# Fitting a nanobody to a Streptomyces transcriptional regulator

The starting design was a nanobody (VHH) that sat across the strands and a neighbouring helix of a transcriptional regulator from *Streptomyces sioyaensis*. All structures and binding effects described here were computed, not measured.

Target, possibly one domain of the protein: MTAYRVTARHAAKWWALEVPDLPGVFSQAKRLDKAEEAAREAIAVMLDVETEDVEVEIEPVLPSSRMHVG

Starting nanobody: EVQLVESGGGLVQPGGSLRLSCAASGVTGDPISMGWFRQAPGKGREFVATHVNYPGDIRTNYADSVKGRFTISRDNAGNSVYLQMNSLRAEDTAVYYCLFQIFEPNGDTVNSFYWGQGTQVTVSS

Folding the sequences together gives this model.
Amino acid sequence: MTAYRVTARHAAKWWALEVPDLPGVFSQAKRLDKAEEAAREAIAVMLDVETEDVEVEIEPVLPSSRMHVG
Amino acid sequence: EVQLVESGGGLVQPGGSLRLSCAASGVTGDPISMGWFRQAPGKGREFVATHVNYPGDIRTNYADSVKGRFTISRDNAGNSVYLQMNSLRAEDTAVYYCLFQIFEPNGDTVNSFYWGQGTQVTVSS
């Protein structure tokens, strides 16, 4: 069983959550440690399945354009 | 209490156009996602289009099956979302649902997904 990959990008004061394999599924979390719960619930709502049946892997994405690189 | 009211569905010939509307009332925050999904009889719910409003980053996404034919938009107040459907085909026949995803202003995360009751679109050939 493959977990859904969920990208977490910090925008303003929220972590914007996107699910690349499920276009149209988006969520937000104020704290990264809440991102898994938020993403699982969003996916469950969109697929009309139980939240317990959804597995996710949160991948925080740092904005490379904000980092100074050599 | 958030309520969503869909309108604009109906019977149309192939190649025709319809514009769906979804008006939200009782909204106490900015929706971050507004979208349209559809469900044909005996099938699962299918993504159609979304409008996502991140601070400083606004995106629209479409299912491949509707790209170039359907256009999602919202009014400036953010309380209504629209789906302009052109070049309709028999396979577009379904009940169309709007979805608003709203984060409460003081919550860390909020499971605030609001679905409309659906509006029937029938493309008859």

Residues are numbered sequentially along each chain, not by an antibody scheme. The binder's CDR1 and CDR2 loops lay mainly against the strands, around target Phe26. CDR3 reached from those strands to the helix carrying target Ala42 and Val45, while framework residues met target Pro23, Gly24, Val45 and Met46. Every mutation below was in the binder.

## The loops along the strands

The first variant changed Pro55 to Val, Pro105 to Ile and Asp108 to Gly. Pro55 had rested on target Ala12, Pro105 had grazed target Lys30, and Asp108 had shared a backbone hydrogen bond with that lysine. The mutations were expected to leave affinity about the same. The variant could not be placed reliably, so its contacts were unknown. The starting design was kept.

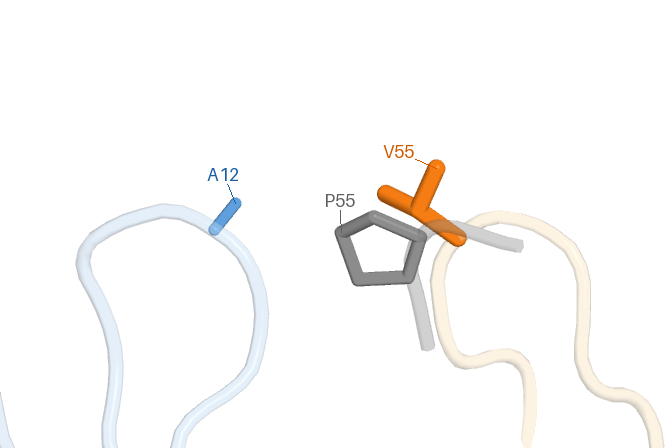
Binder Pro55 to Val near target Ala12, with the old side chain gray, the new one orange and target residues blue. In every panel, a dashed line is a polar contact in that particular model; the text goes by what most predictions agree on, which may be fewer bonds.

Next came Ile32 to Val, Tyr54 to His and Gly107 to Tyr. Ile32 had lain against target Ser27 and Gln28, Tyr54 against Ala16 and Phe26, and Gly107 lightly against Trp14 and Lys30. Introducing these gave no real shift in predicted binding. His54 met target Trp14 and Ala16 and hydrogen-bonded to Gln28, but the shorter Val32 hardly reached Gln28, and binder Phe103 lost it. Gains and losses may have cancelled.

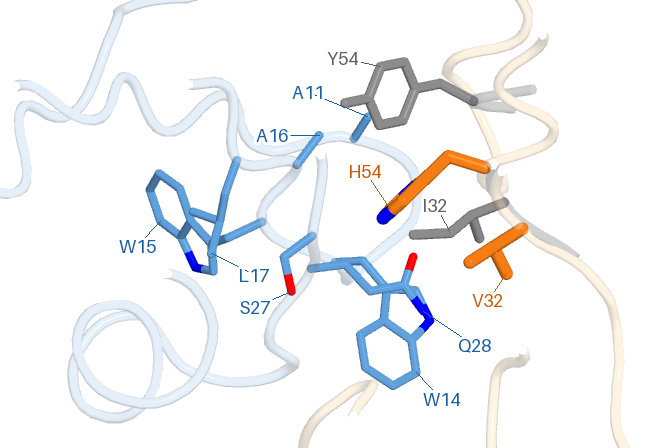
Tyr54 to His and Ile32 to Val, with target Trp14, Ala16, Ser27 and Gln28.

Another variant combined Val52 to Thr, Arg59 to Ser and Pro105 to Arg. Val52 had touched target Phe26, and Arg59 had formed a salt bridge with target Glu18 while lying near the like-charged Arg9. Set against the starting design, this was a weaker predicted binder. No dependable pose emerged, though a more polar neighbour for Phe26 and the removal of a large side chain at 59 were plausible costs.

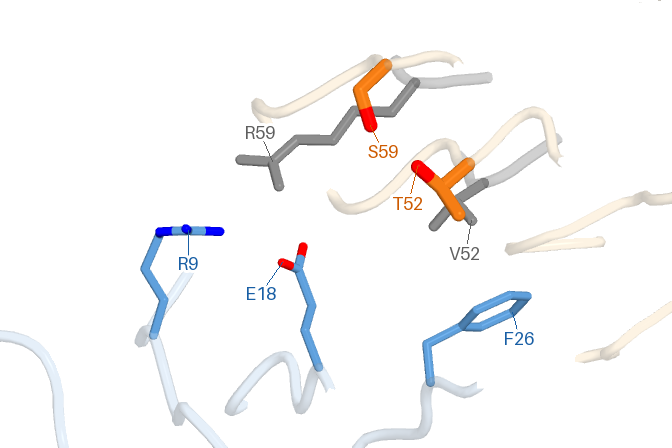
Val52 to Thr and Arg59 to Ser, with target Arg9, Glu18 and Phe26.

Ile32 to Asp, Tyr54 to Gln and Asp108 to Asn were then joined by Phe113 to Leu, replacing a ring that had covered target Ala42 and Val45. The outcome was a binder likely to be looser than the starting design. Its placement was uncertain. Burying a charge is costly, which made Asp32 one suspect among the four.

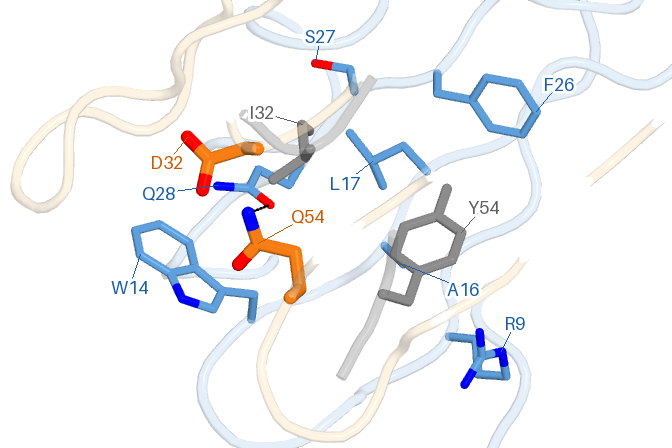
Tyr54 to Gln and Ile32 to Asp, with target Ala16, Phe26, Ser27 and Gln28.

## CDR3 between the strands and the helix

Ser33 to Thr, Gln101 to His and Phe113 to Tyr followed. Ser33 had only brushed target Phe26, whereas Gln101 had hydrogen-bonded to its backbone. These mutations were expected to leave affinity essentially intact. The changes were chemically modest, but there was no trustworthy pose to explain the result.

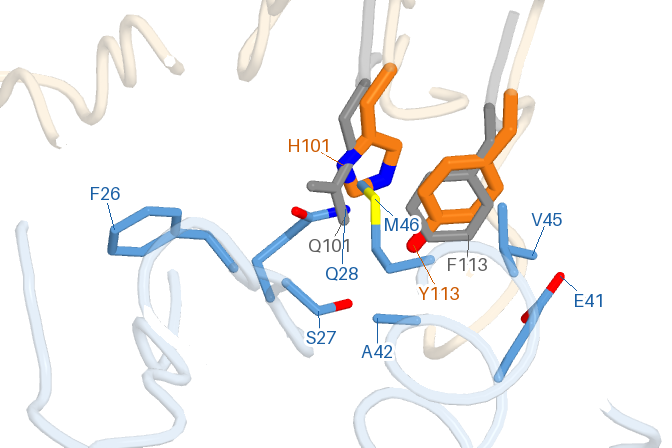
Phe113 to Tyr and Gln101 to His, with target Phe26, Ser27, Ala42 and Val45.

The next variant paired Tyr54 to Leu with Thr109 to Arg. Thr109 had nestled against target Ala29, Lys34 and Ala38. Predicted binding hardly moved. The binder shifted, with Leu54 on target Phe26 and Gln28, and Arg109 just reaching target Glu41. Binder Asn111 gained a hydrogen bond to the backbone of target Gln28, perhaps offsetting the lost threonine contacts.

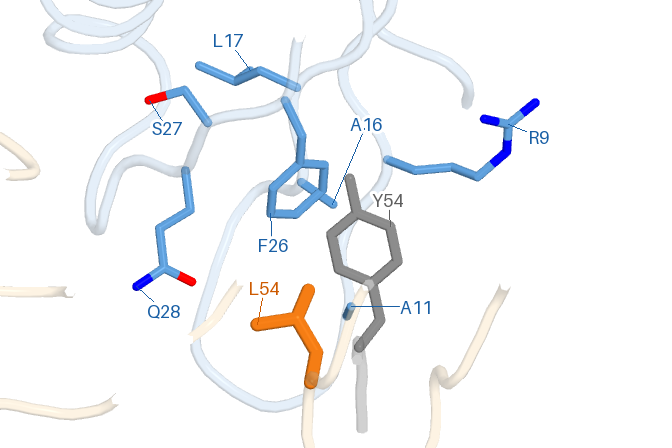
Tyr54 to Leu, with target Ala16, Phe26 and Gln28.

Gln101 to His and Phe113 to Tyr returned, now with Thr109 to Tyr, spanning contacts from target Phe26 to Val45. This variant was predicted to be an equivalent binder. His101 leaned on target Ser27 without the backbone hydrogen bond, Tyr109 met target Lys30, and Tyr113 still covered Ala42 and Val45. The helix apparently accepted either aromatic ring.

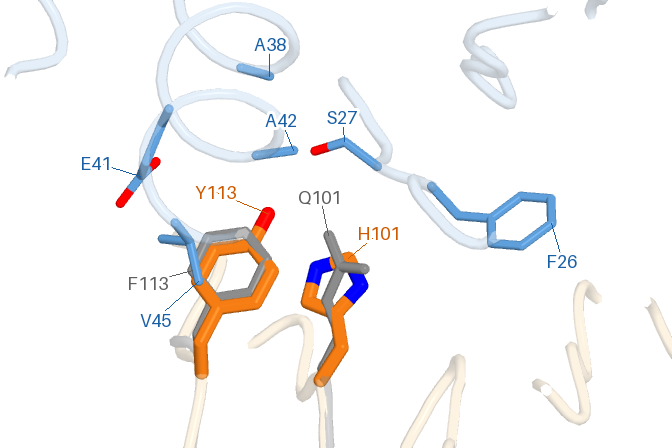
Phe113 to Tyr and Gln101 to His, with target Phe26, Ser27, Ala42 and Val45.

Ile32 to Leu, Ser33 to Asn and Phe113 to Ile altered both the CDR1 contact with the strands and the CDR3 contact with the helix. The result was a binder likely on par with the starting design. Leu32 retained target Ser27 and Gln28, Asn33 skimmed Gly24 and Phe26, and Ile113 held Val45 but not Ala42. Much of the nonpolar contact thus survived.

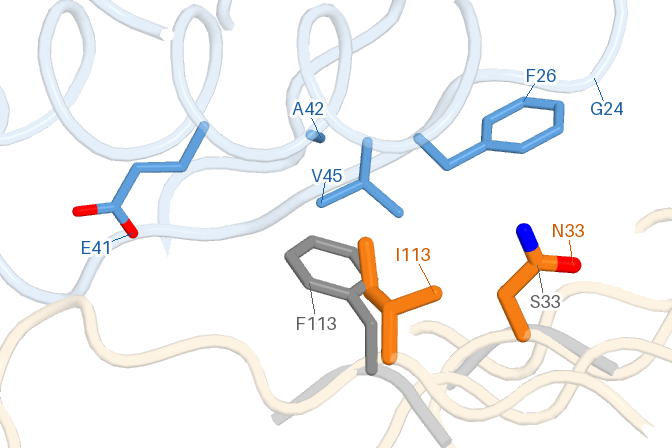
Phe113 to Ile and Ser33 to Asn, with target Gly24, Phe26, Ala42 and Val45.

Four CDR3 mutations came together: Phe103 to Tyr, Pro105 to Lys, Gly107 to Val and Phe113 to Met. Phe103 had pressed against target Trp14 and Gln28. Affinity was expected to stay roughly level. The pose was unresolved, although the variant did keep a ring at 103 and a nonpolar side chain at 113.

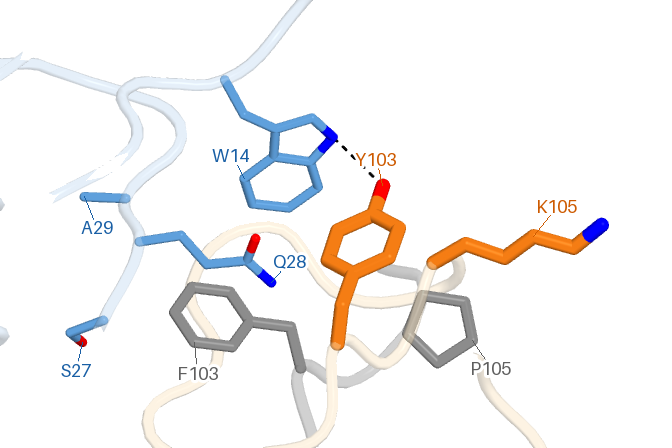
Phe103 to Tyr and Pro105 to Lys, with target Trp14, Gln28 and Ala29.

Ile32 to Ser was combined with Asn111 to Asp and Phe113 to Asp. Asn111 had sat just within reach of target Glu41. These brought a decline in predicted binding. No pose was convincing, but two carboxylates near Glu41 could have been repelled, and both Ile32 and Phe113 had given up nonpolar bulk.

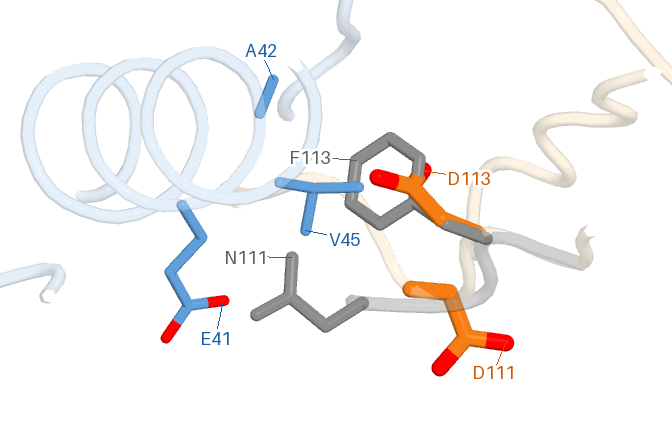
Asn111 to Asp and Phe113 to Asp, overlaid on the starting pose, with target Glu41, Ala42 and Val45.

The following variant carried Thr50 to Phe, Phe103 to Leu and Thr109 to Leu. Thr50 had lain against target Gly24. Compared with the starting design, it was modelled as a weaker binder, and its position was unclear. Phenylalanine may have crowded the Gly24 loop, or leucine may have been a poor substitute for the ring beside target Trp14.

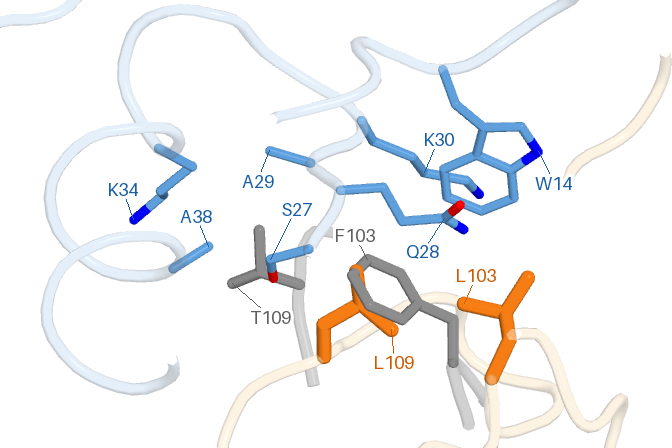
Thr109 to Leu and Phe103 to Leu, with target Trp14, Gln28, Ala29 and Ala38.

Asn106 to Asp, Asp108 to Glu and Thr109 to Phe came next. Unlike the other two, Asn106 had made no lasting contact. Binding was likely to be comparable to that of the starting design. Asp106 grazed target Lys30, and Phe109 lay on Ala29, Glu37 and Ala38. Glu108 kept the bond to Lys30, as might be expected of an interaction between backbones.

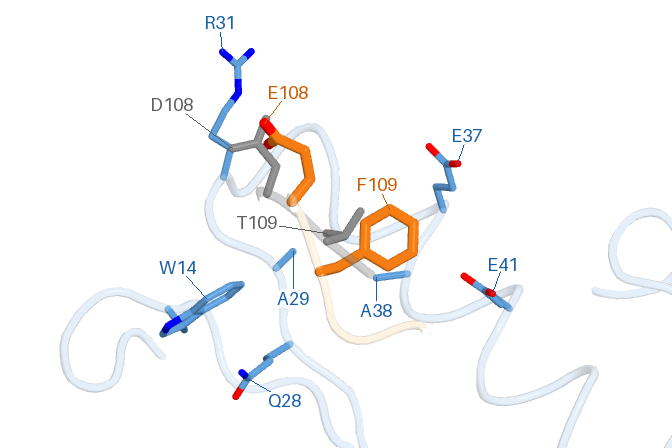
Thr109 to Phe and Asp108 to Glu, with target Ala29, Glu37 and Ala38.

## CDR2 and the surface around target Phe26

Ile32 to Thr and Pro55 to Arg changed residues on the strands and beside target Ala12, while Glu104 to Leu changed one with no steady partner. The set was expected to preserve affinity. Thr32 met target Phe26, Arg55 stayed on Ala12, and Leu104 remained free. Threonine, branched like isoleucine, may have retained enough packing. The starting design was still the best design so far.

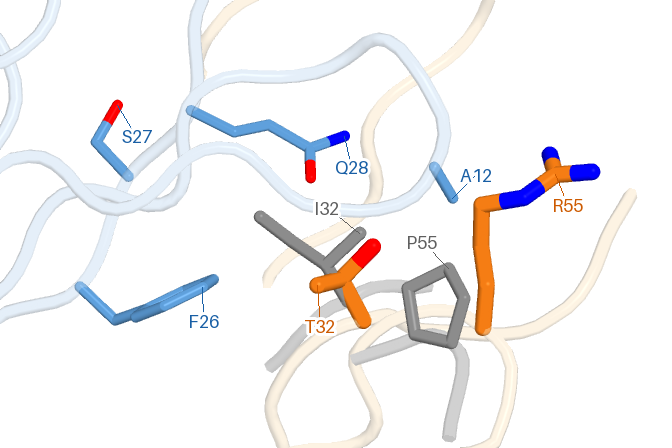
Pro55 to Arg and Ile32 to Thr, with target Ala12, Phe26, Ser27 and Gln28.

Thr50 to Asn, Arg59 to Tyr and Thr109 to Arg replaced contacts with target Gly24, Glu18 and the Ala29 region, respectively. Introducing them gave an improvement in predicted binding, and this became the best design so far. In a shifted pose, Asn50 hydrogen-bonded to the backbone of target Gly24, and Arg109 formed a salt bridge with Glu41. Tyr59 only skimmed target Arg9 and Phe26, while binder Tyr54 gained Ala11 and Trp14. Glycine leaves its backbone accessible, which probably suited the asparagine amide. Arg109 had brought no gain in its earlier combination, so it was unlikely to be the whole explanation.

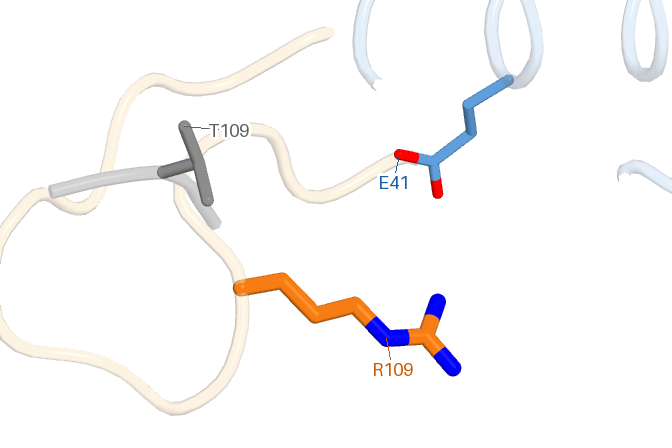
Thr109 to Arg beside target Glu41, with the two designs overlaid.

On this background, Asn50 to Ser, Pro55 to Lys and Phe103 to Leu were tried. Asn50 had held the Gly24 backbone, and the other two had both touched target Trp14. The variant was predicted to be a much weaker binder than the best design so far. It had no reliable pose. Serine may have been too short for the hydrogen bond, and Leu103 had now appeared in two unfavourable combinations.

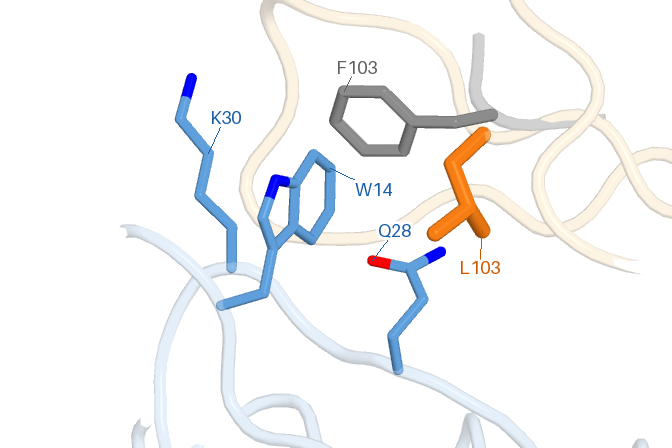
Phe103 to Leu, overlaid on the earlier pose, with target Trp14, Gln28 and Lys30.

The next variant made Tyr54 to His, Tyr59 to Arg, Asn106 to Asp and Phe113 to Tyr. Tyr54 had touched target Ala11, Trp14, Ala16 and Gln28, and had bonded to the Trp14 backbone. Tyr59 and Asn106 had made little or no contact, and Phe113 had still covered the helix. The outcome was a binder likely to be far tighter, and all four mutations were carried forward.

Arg59 restored the salt bridge with target Glu18, and Tyr113 added Glu41 to Ala42 and Val45. Binder Arg45 gained a backbone hydrogen bond with target Asp48, while His54 and Asp106 had no steady partners. Regaining the salt bridge while keeping Asn50 may have helped, but no mutation was isolated, and the contacts did not fully explain so large a gain.

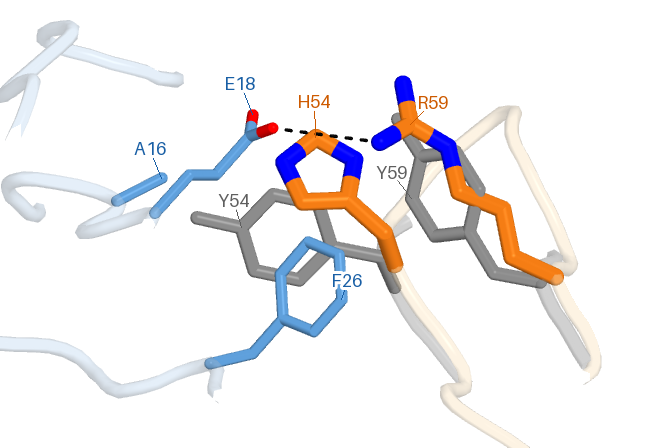
Tyr54 to His and Tyr59 to Arg, with the two designs overlaid, beside target Ala16, Glu18 and Phe26.

## CDR1 and its neighbouring loops

Ile32 to Leu and Ser33 to Thr were then introduced. Ile32 had rested on target Ser27 and Gln28, and Ser33 had lacked a consistent contact. The pair was expected to raise affinity and was kept. Leu32 extended to target Phe26, which Thr33 also brushed. Binder Gly107 gained a backbone hydrogen bond with target Lys30, and Arg109 left Glu41 for Trp14 and Lys30. Fuller coverage of Phe26 was a possible cause. Each mutation had appeared earlier in a neutral variant, so the benefit seemed to depend on context.

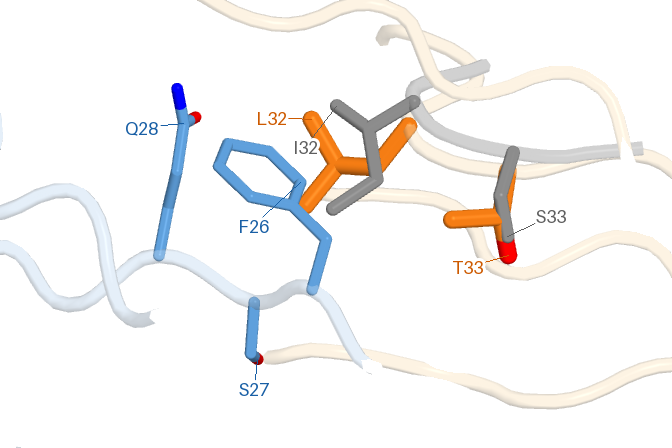
Ile32 to Leu and Ser33 to Thr, with target Phe26, Ser27 and Gln28.

Thr33 to Lys, Phe103 to Tyr, Arg109 to Ile and Tyr113 to Phe followed. Besides the contacts just described, Phe103 had covered target Trp14, Gln28 and Ala29, and Tyr113 had lain on Glu41 and Val45. The result was a steep decline in predicted binding. The pose moved: Tyr103 retained only Gln28, Ile109 scarcely reached Glu37, and Lys33 made only glancing contacts, although Phe113 stayed on the helix. Binder Leu32 lost target Phe26, and His54 lost a hydrogen bond it had acquired with Glu18. Since Tyr103 had been tolerated before, the combined disruption was a likelier cause than its hydroxyl alone.

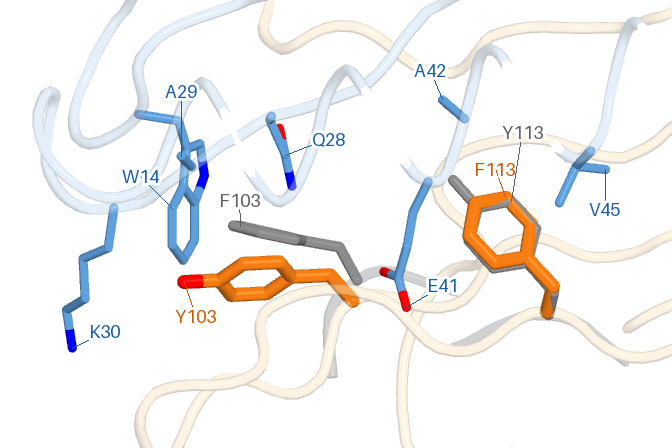
Tyr113 to Phe and Phe103 to Tyr, with target Trp14, Gln28, Ala29, Glu41 and Val45.

Another variant carried Val52 to Leu, His54 to Leu and Gln101 to His. All three had engaged target Phe26, with His54 also bonding to Glu18 and Gln101 to Ser27. It was predicted to be about equivalent to the best design so far and was not adopted. Leu52 kept Phe26, Leu54 grazed Ala16 and Gln28, and His101 rested on Ser27. New packing of binder Thr33 and Arg59 on Phe26 may have compensated for the lost hydrogen bonds.

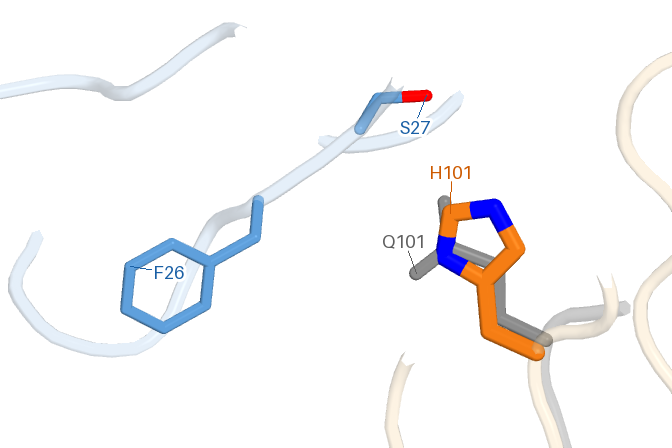
Gln101 to His, with target Phe26 and Ser27.

## The assembled interface

The best design overall carried Ile32 to Leu, Ser33 to Thr, Thr50 to Asn, Tyr54 to His, Asn106 to Asp, Thr109 to Arg and Phe113 to Tyr, with Arg59 restored. It was predicted to bind far better than the start, and its interface was modelled with confidence.

Final nanobody: EVQLVESGGGLVQPGGSLRLSCAASGVTGDPLTMGWFRQAPGKGREFVANHVNHPGDIRTNYADSVKGRFTISRDNAGNSVYLQMNSLRAEDTAVYYCLFQIFEPDGDRVNSYYWGQGTQVTVSS

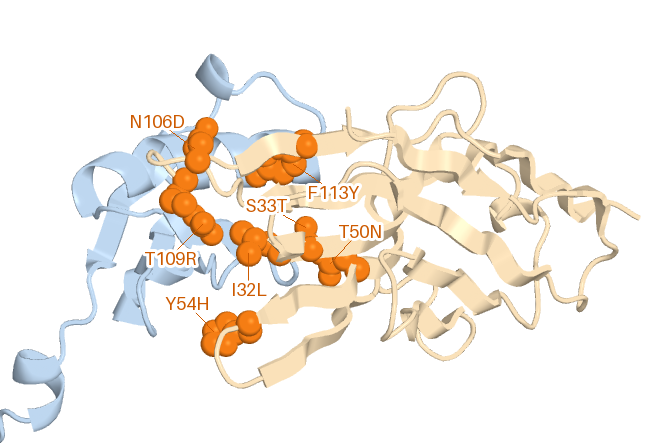
The whole final complex, with the target pale blue, the binder pale orange and side chains that differ from the start as orange spheres.

## What the target wants from a binder

The predictions favoured largely nonpolar cover for target Phe26, supplied by binder Leu32, Val52, His54 and Pro55, and a phenylalanine at 103 against target Trp14, Gln28 and Ala29. On the helix, they favoured a bulky uncharged residue at 113, finally tyrosine, with framework Phe37, Phe47 and Trp115 covering target Val45 and Met46.

Around this packing, they favoured polar partners: Asn50 for the backbone of target Gly24, Arg59 for Glu18, framework Arg45 for Asp48, and Gln101 and Asn111 for the strand from Phe26 to Gln28. Histidine was tolerated at 101, and the contacts of Arg109 varied with context.

The predictions argued against Asp or Ser at binder position 32, Phe or Ser at 50, Leu at 103, Leu or Ile at 109, and acidic residues at 111 and 113 near target Glu41. All of these came in combinations, so they remained cautions about sets of mutations, with no single one shown to be responsible.